Antibody Fv variants against a Lactobacillaceae acylphosphatase

The starting design was an antibody Fv modelled across a helix of a Lactobacillaceae acylphosphatase, reaching the adjoining loop and strands.

Target: MQSINLKVTGTVQGVGFRFSTLQLARKFNLTGFVANESDGSVYIEAQGAEADLEQFATAIKHSPSPFARINQVTINQQPNQPFTNFDIR

Starting design: VH: EVQLQESGPGLVQPSQSLSITCTVSGFSLTSYDVHWVRQSPGKGLEWLGVISKLGFSNYNAAFISRLSISKDNSKSQVFFKMNSLQTNDTAIYFCVRYNLPTQDLDYWGQGTLVTVSA VL: DVLMTQTPLSLPVSLGDQASISCRSSQTLQNVFGKNRLEWYLQKPGQSPKLLIYKASNRASGVPDRFSGSGSGTDFTLKISRVEAADLGVYYCFQDLSQPDTFGGGTKLEIK

Here is the predicted structure of the unmutated complex.
């Protein structure tokens, strides 16, 4: 069980990205959330098995949405959180 | 047996568009991402972009204004289109399978040479 | 973009020699899980590149144990303990930690 946060830049707000991220996270059995940030980026916290988190991060980089364009994905490790599901915030 | 095979026009004139079809066998496009890479004398190997198993694409920023990648899962084909070709786009173009568990480019097509010449 | 610098550009050898190829990246290739996102590929004359090493040190299926990868962070090495004719070609390092994915300029292993 590991926990990471991701900051995603590019054309990522207003393009269905958070909904696609939710679907992707559920496919990989991850808990956490996805949120828009005031600087135009999307912020994600995701928690689960290391292999699932690696595949999730790759899928984000390879685009989870037809309308999104990913410039940069910045990933940091974080302490485990008491997440029980994956939400849009 | 996993195979990828590129089919392209060979010769393209400057300012024209390039279309390459990658036909795959031995695996499903719904299970693997496919990357595009080209090789030229001046720049060596360059990563161009990827289409995910979900059918969504992301591109090298240097090419994003003129590159489009799509696919047809039922035909086992990936489509590469690049607009506004110039002579420095002369290269061998490869489609390449991505293996998510090992996170590497495990099977390469034979490549198709595209020459951009007036 | 992450710059991948390979040395040497050309490595002439005799069959049976040990060969060593260096790859240096402009930033760390270690991901948050401590894994180095560095691969080695061999392109034999007239062929497409073929995966040799993934995650810096893991041999791909069917790759002989005379190939070994090592290094971490920004400095990586591929070693061939006893060069055979089948090993001749151009070796490329590759990173997929940061998009765009980038390749090294290549090291040509050739008979002197």
């Amino acid at each position: 069980m590991q926990s990471i946060n991701l900051k995603v830049t590019g054309t990522v707000q207003g393009v269905g990205f958070r909904f696609s991220t939710l679907q992707l996270a559920r496919k990989f059995n991850l808990t956490g959330f996805v949120a828009n940030e005031s600087d135009g980026s999307v912020y994600i916290e995701a928690q689960g098995a290391e292999a699932d988190l690696e595949q999730f991060a790759t899928a984000i980089k390879h685009s989870p949405s037809p309308f999104a364009r990913i410039n940069q994905v910045t990933i940091n490790q974080q302490p485990n959180q008491p997440f029980t599901n994956f939400d849009i915030r | 047996e996993v195979q990828l095979q590129e089919s392209g026009p060979g010769l393209v004139q400057p300012s024209q568009s390039l279309s390459i079809t990658c036909t795959v066998s031995g695996f499903s496009l719904t299970s693997y991402d496919v990357h595009w890479v080209r090789q030229s004398p001046g720049k060596g190997l360059e990563w161009l972009g990827v289409i995910s198993k979900l059918g969504f694409s992301n591109y090298n920023a240097a090419f994003i204004s003129r590159l489009s990648i799509s696919k047809d899962n039922s035909k086992s084909q990936v489509f590469f289109k690049m607009n506004s070709l110039q002579t420095n786009d002369t290269a061998i173009y490869f489609c390449v399978r991505y293996n998510l568990p090992t996170q590497d480019l495990d099977y390469w097509g034979q490549g198709t040479l595209v020459t951009v010449s007036a | 973009d992450v710059l991948m610098t390979q040395t040497p550009l050309s490595l002439p050898v005799s069959l049976g020699d040990q060969a060593s190829i260096s790859c240096r990246s402009s930033q760390t290739l270690q991901n948050v899980f401590g894994k180095n996102r560095l691969e080695w590929y061999l392109q034999k004359p007239g062929q497409s590149p073929k995966l040799l090493i993934y995650k810096a040190s893991n041999r791909a299926s069917g790759v002989p144990d005379r190939f070994s990868g090592s290094g971490s962070g920004t400095d990586f090495t591929l070693k061939i303990s006893r060069v055979e004719a089948a090993d001749l070609g151009v070796y490329y390092c590759f990173q997929d930690l940061s998009q765009p994915d980038t390749f090294g300029g290549g090291t040509k292993l050739e008979i002197k």

Numbering is sequential along each chain, and binder residues are marked VH or VL. At one end of the target helix, VL F33 lay against Q2, I4, E50, L53 and E54, while VL K35 formed salt bridges with E50 and E54. CDR-H3 covered target Q55, T58 and H62, CDR-L3 hydrogen-bonded to K61, and CDR-H2 rested on the following loop.

All structures, and the effect of every replacement, were predicted rather than measured. Each variant was built on and compared with the baseline, the best design up to that point.

1. VH D33N (CDR-H1) with VH F56Y (CDR-H2) was predicted to be tolerated, leaving the baseline unchanged. Asparagine kept the hydrogen bond to target H62, and tyrosine covered target S63 to P66 as phenylalanine had. The negative charge at VH 33 appeared dispensable.

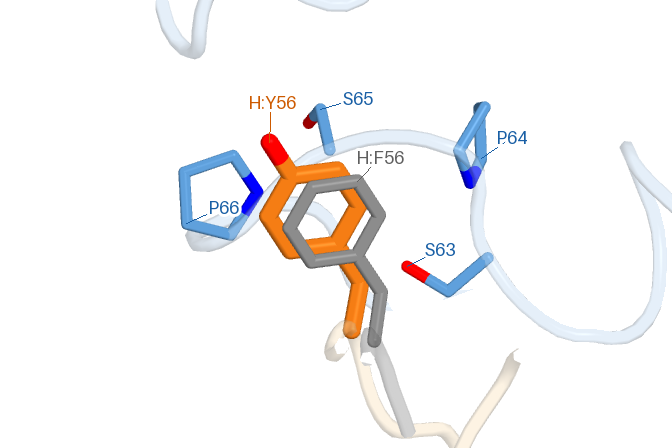
VH F56Y beside target S63 to P66, with the old side chain gray, the new one orange and target residues blue. Only one of the repeated predictions is pictured each time, with dashes for its possible hydrogen bonds; only those that persist from model to model count as bonds in the text.

2. VH D33S with VH F56Y scored level with the baseline and was not adopted. Tyrosine again lay on the loop, but the shorter serine had no stable contact with target H62, suggesting that even the hydrogen bond mattered little.

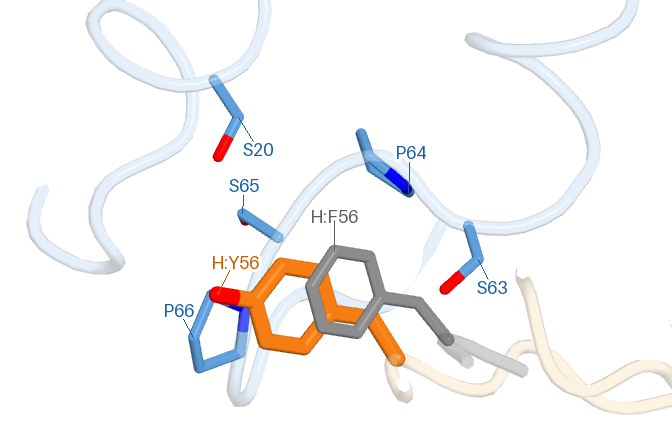
VH F56Y with target S20 and S63 to P66.

3. VH F56L and VH Y59F, both in CDR-H2, underperformed in silico. Leucine kept the loop contacts, while VH 59 lost a faint touch on target R69. VL K55 gained a salt bridge to target E54, but VH D33 let go of H62 and VH N58 of I70. Neither replacement could be blamed individually.

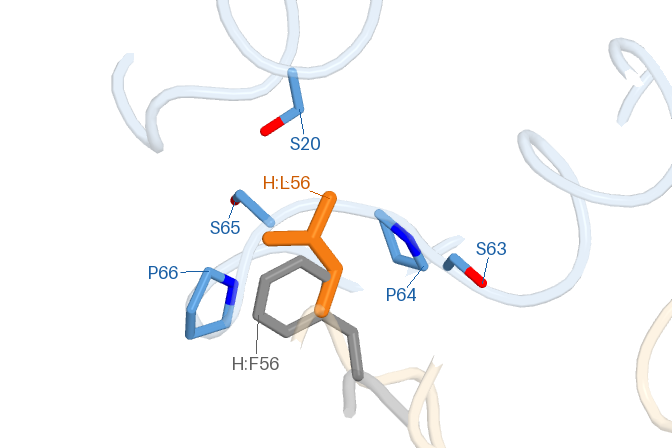
VH F56L with target S20 and S63 to P66.

4. With VH S57N, VH Y59M and VH Q103K (CDR-H3), the modelled interaction got much weaker. Lysine traded a hydrogen bond to target T58 for packing on E54 and Q55 and a salt bridge to E54. Both CDR-H2 positions lost their slight contact with target R69, and VH N58 its bond to the I70 backbone. The new charge pair apparently could not compensate.

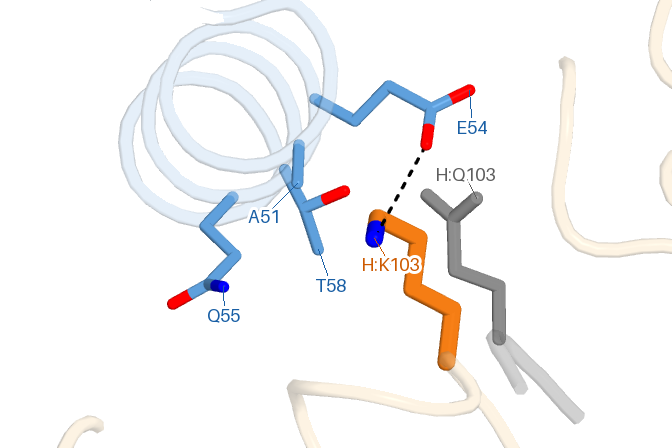
VH Q103K with target A51, E54, Q55 and T58.

5. VL Q99V (CDR-L3) made no appreciable predicted difference and was not retained. Packing against target K61 replaced a hydrogen bond to its backbone, and VL V32 gained contact with target Q77. Polar and nonpolar side chains both seemed acceptable here.

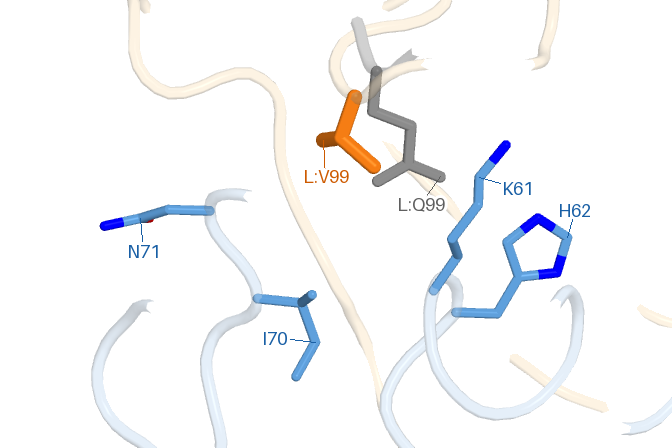
VL Q99V with target K61, H62, I70 and N71.

6. VH L100R (CDR-H3) with VL F33K and VL K35R (CDR-L1) was predicted to be damaging. VL R35 preserved both salt bridges, and VH R100 kept target T58 but lost Q55. VL K33 gave up the aromatic ring's broad packing, leaving a backbone hydrogen bond to target Q2. Placing a charge by the greasy target I4 and L53 was a plausible cause, though not an isolated one.

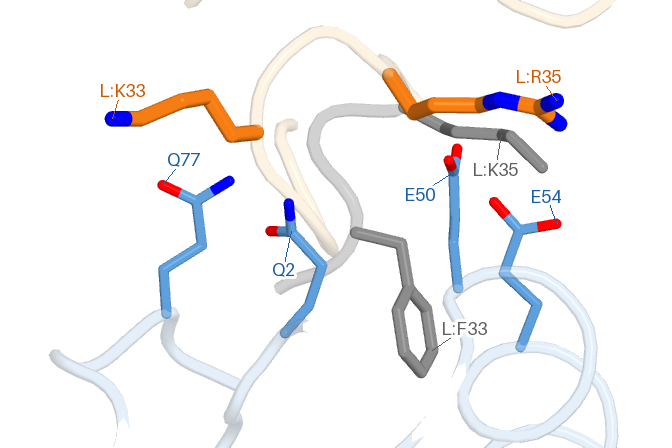
VL F33K and VL K35R with target Q2, E50, E54 and Q77, the old binder overlaid on the new pose.

7. VH V50T (CDR-H2) with VH Y98M (CDR-H3) scored below the baseline. Threonine still met target H62, but methionine touched only T58, where tyrosine had covered both. VH N58 also lost target I70, and VH L100 lost Q55. A flat ring may have suited the histidine better than a flexible chain.

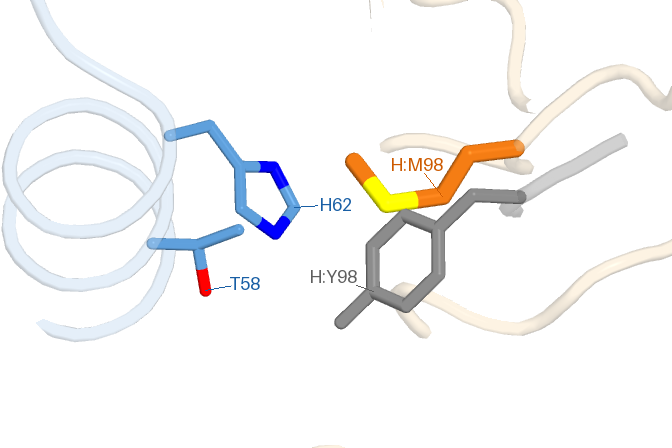
VH Y98M with target T58 and H62.

8. VH S57H was tolerated in the prediction, and the baseline stood. Serine had grazed target H62, S63 and R69, and histidine grazed H62, S63, P66 and A68, consistent with a peripheral position with room to spare.

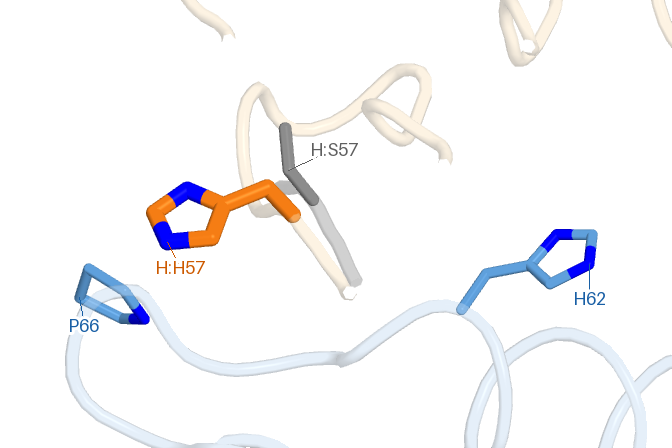
VH S57H with target H62 and P66.

9. VH S57A, VL K35H and VL L97F (CDR-L3) together outperformed the baseline in silico and were carried forward. Alanine stayed peripheral, and VL F97 kept the backbone bond to target K61. Histidine exchanged the salt bridges with target E50 and E54 for a hydrogen bond to E54, so those charge pairs seemed unnecessary. New packing of VH Q103 on target E54 and VL V32 on Q77 may have helped, although VH N58 lost its bond to the K61 backbone. No single replacement could be credited.

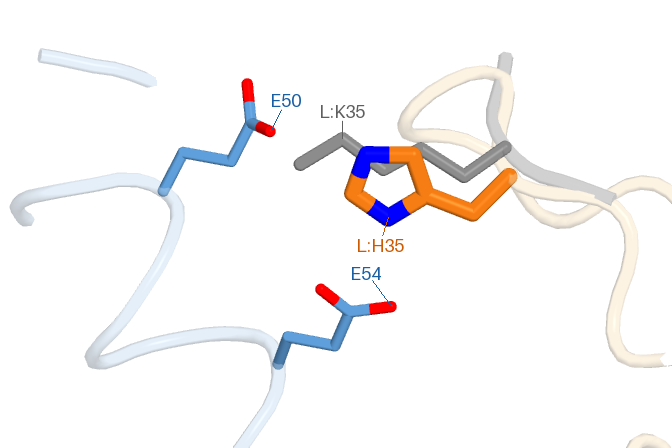
VL K35H with target E50 and E54.

10. VH S52R (CDR-H2) was predicted to be severely damaging. Serine had sat against target H62 and hydrogen-bonded to the S63 backbone. The Fv now adopted a different pose, with arginine on target N29 and paired with target D52. The original site probably had no room for so long a side chain.

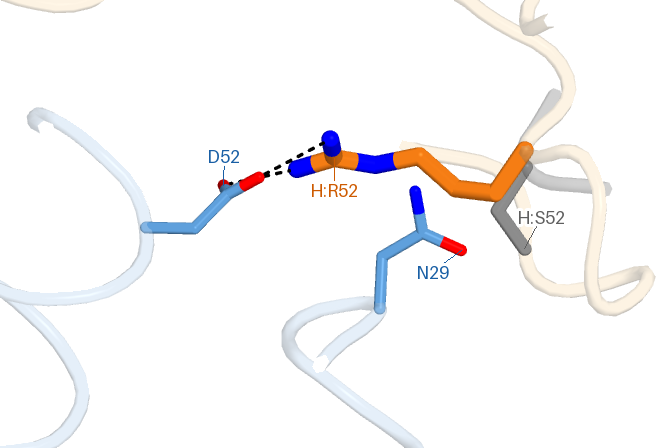
VH S52R with target N29 and D52, the old binder overlaid on the new pose.

11. VH Y98F was predicted to be advantageous and entered the baseline. The ring still covered target T58 and H62, and VH N58 regained its bond to the K61 backbone. Tyrosine's hydroxyl had shown no hydrogen bond to the target, so removing it may have avoided burying an unpaired polar group.

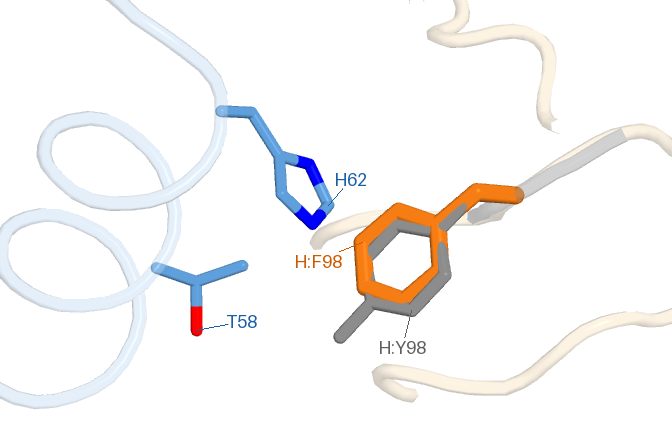
VH Y98F with target T58 and H62.

12. VH L100I with VL F33L scored far below the baseline. The original residues had covered target Q55 and T58 and the patch around I4 and L53, respectively. No reliable placement emerged, so contacts could not explain why keeping both positions hydrophobic was insufficient.

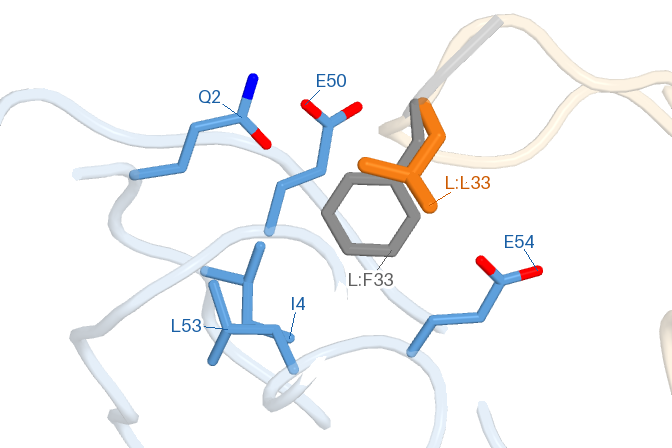
VL F33L with target Q2, I4, E50, L53 and E54.

13. VH V50T, VH L100S and VL F33T underperformed badly in silico. The docking was again too uncertain to interpret. Small polar groups had replaced side chains resting on target H62, on Q55 and T58, and around L53, so lost nonpolar surface was a possible reason.

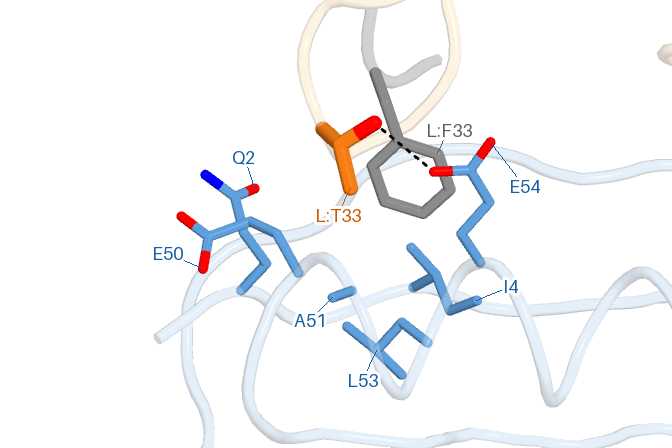
VL F33T with target Q2, I4, E50, A51, L53 and E54.

14. VH F56L, VH L100S and VL V32N (CDR-L1) greatly weakened the modelled interaction. VH L56 missed target P66, and VH S100 swapped packing on Q55 and T58 for a hydrogen bond to Q55. VL N32 bonded to the target I75 backbone but lost valine's contacts with N76 and Q77. The bonds from VH S52 to target S63 and VH N58 to I70 also disappeared. The new polar contacts seemed a poor exchange.

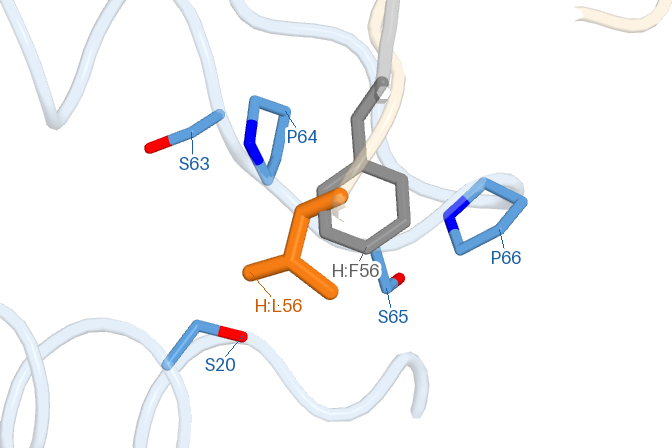
VH F56L with target S20 and S63 to P66.

15. VH L100F with VL F33L was predicted to be highly damaging. VH F100 kept target Q55 but lost T58, while VL L33 no longer reached Q2 or I4. VL R37 and VL K55 gained salt bridges to target E54, which apparently did not offset the reduced packing.

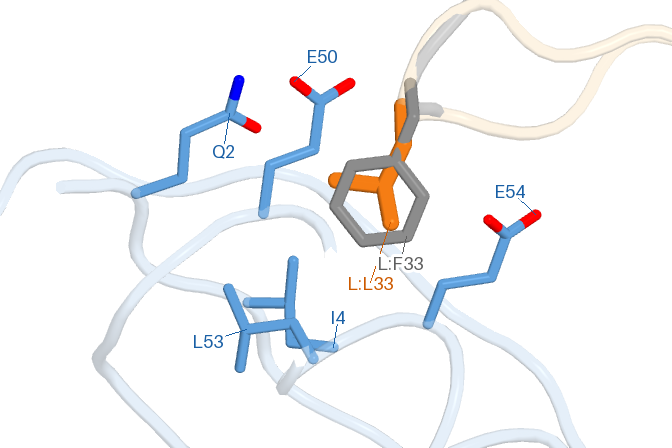
VL F33L with target Q2, I4, E50, L53 and E54.

16. VH Q103R scored far below the baseline. Glutamine had hydrogen-bonded to target T58 and the E54 backbone, whereas arginine only leaned against those residues, and VH S52 lost its bond to target S63. Together with variant 4, this suggested that a neutral amide fitted better than a long cation.

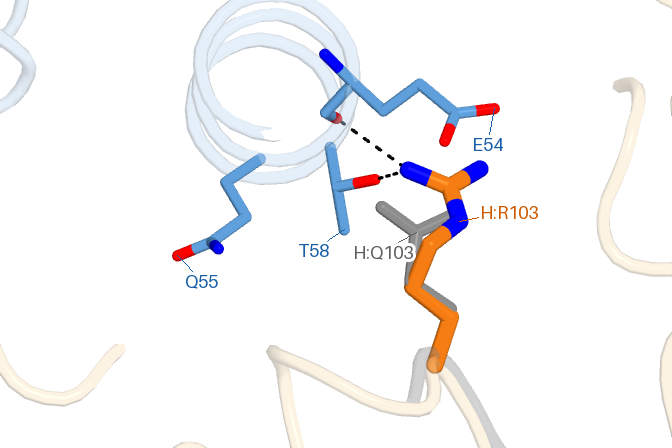
VH Q103R with target E54, Q55 and T58.

17. With VH F56G and VL P100V (CDR-L3), the modelled interaction got stronger, and both joined the baseline. Glycine only brushed the target loop that phenylalanine had covered, and VL 100 had no lasting target contact before or after. VH L54 now rested on target P64, while VL H35 packed against E54 and VL K55 formed a salt bridge with it. VH Q103 lost its bond to the E54 backbone. The binder loops may have settled differently, but the two replacements were not separated.

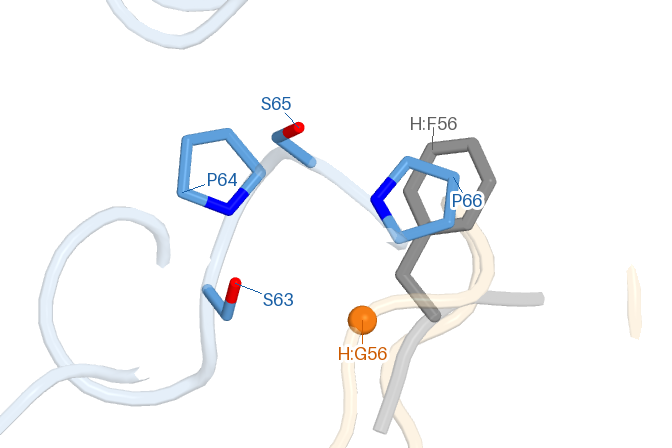
VH F56G with target S63 to P66.

18. VH S31D (CDR-H1) with VL Q99V was predicted to be neutral and was not kept. VH 31 stayed clear of the target. Valine lost the bond to the target K61 backbone but extended the packing on I70 and N71 to Q72. VL F97 gained a backbone bond to K61, while VL D101 lost its salt bridge there.

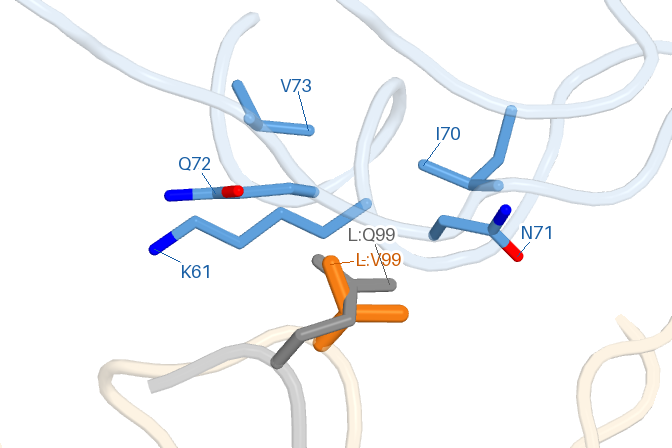
VL Q99V with target K61 and I70 to V73.

Variant 17 was the best design, scoring far above the start with a confidently predicted interface. It carried VH F56G, S57A and Y98F and VL K35H, L97F and P100V.

Final design: VH: EVQLQESGPGLVQPSQSLSITCTVSGFSLTSYDVHWVRQSPGKGLEWLGVISKLGGANYNAAFISRLSISKDNSKSQVFFKMNSLQTNDTAIYFCVRFNLPTQDLDYWGQGTLVTVSA VL: DVLMTQTPLSLPVSLGDQASISCRSSQTLQNVFGHNRLEWYLQKPGQSPKLLIYKASNRASGVPDRFSGSGSGTDFTLKISRVEAADLGVYYCFQDFSQVDTFGGGTKLEIK

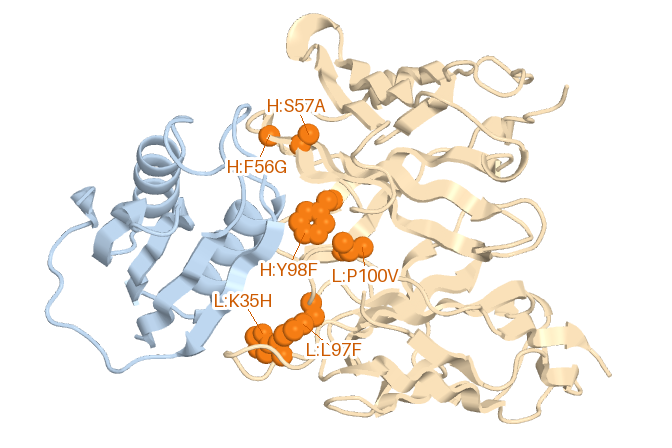
The final complex, with the target pale blue, the binder pale orange and side chains that differ from the start as orange spheres.

The predictions favored close coverage of target E54, Q55, T58, K61 and H62. The clearest preferences, from single replacements, were phenylalanine at VH 98 over T58 and H62, glutamine at VH 103 bonding to T58, and a small serine at VH 52 beside H62 and S63. They also favored keeping leucine at VH 100 on the helix and phenylalanine at VL 33 by target I4 and L53, although neither was changed alone. The bond from VH N58 to the target I70 backbone vanished in several underperforming variants and appeared worth preserving.

There was more latitude at VH 33, VH 57 and VL 99, and neither a ring at VH 56 nor a lysine at VL 35 was required. The predictions argued against long cations at VH 52 or VH 103, and against trading packing or well-placed hydrogen bonds for extra salt bridges to target E54.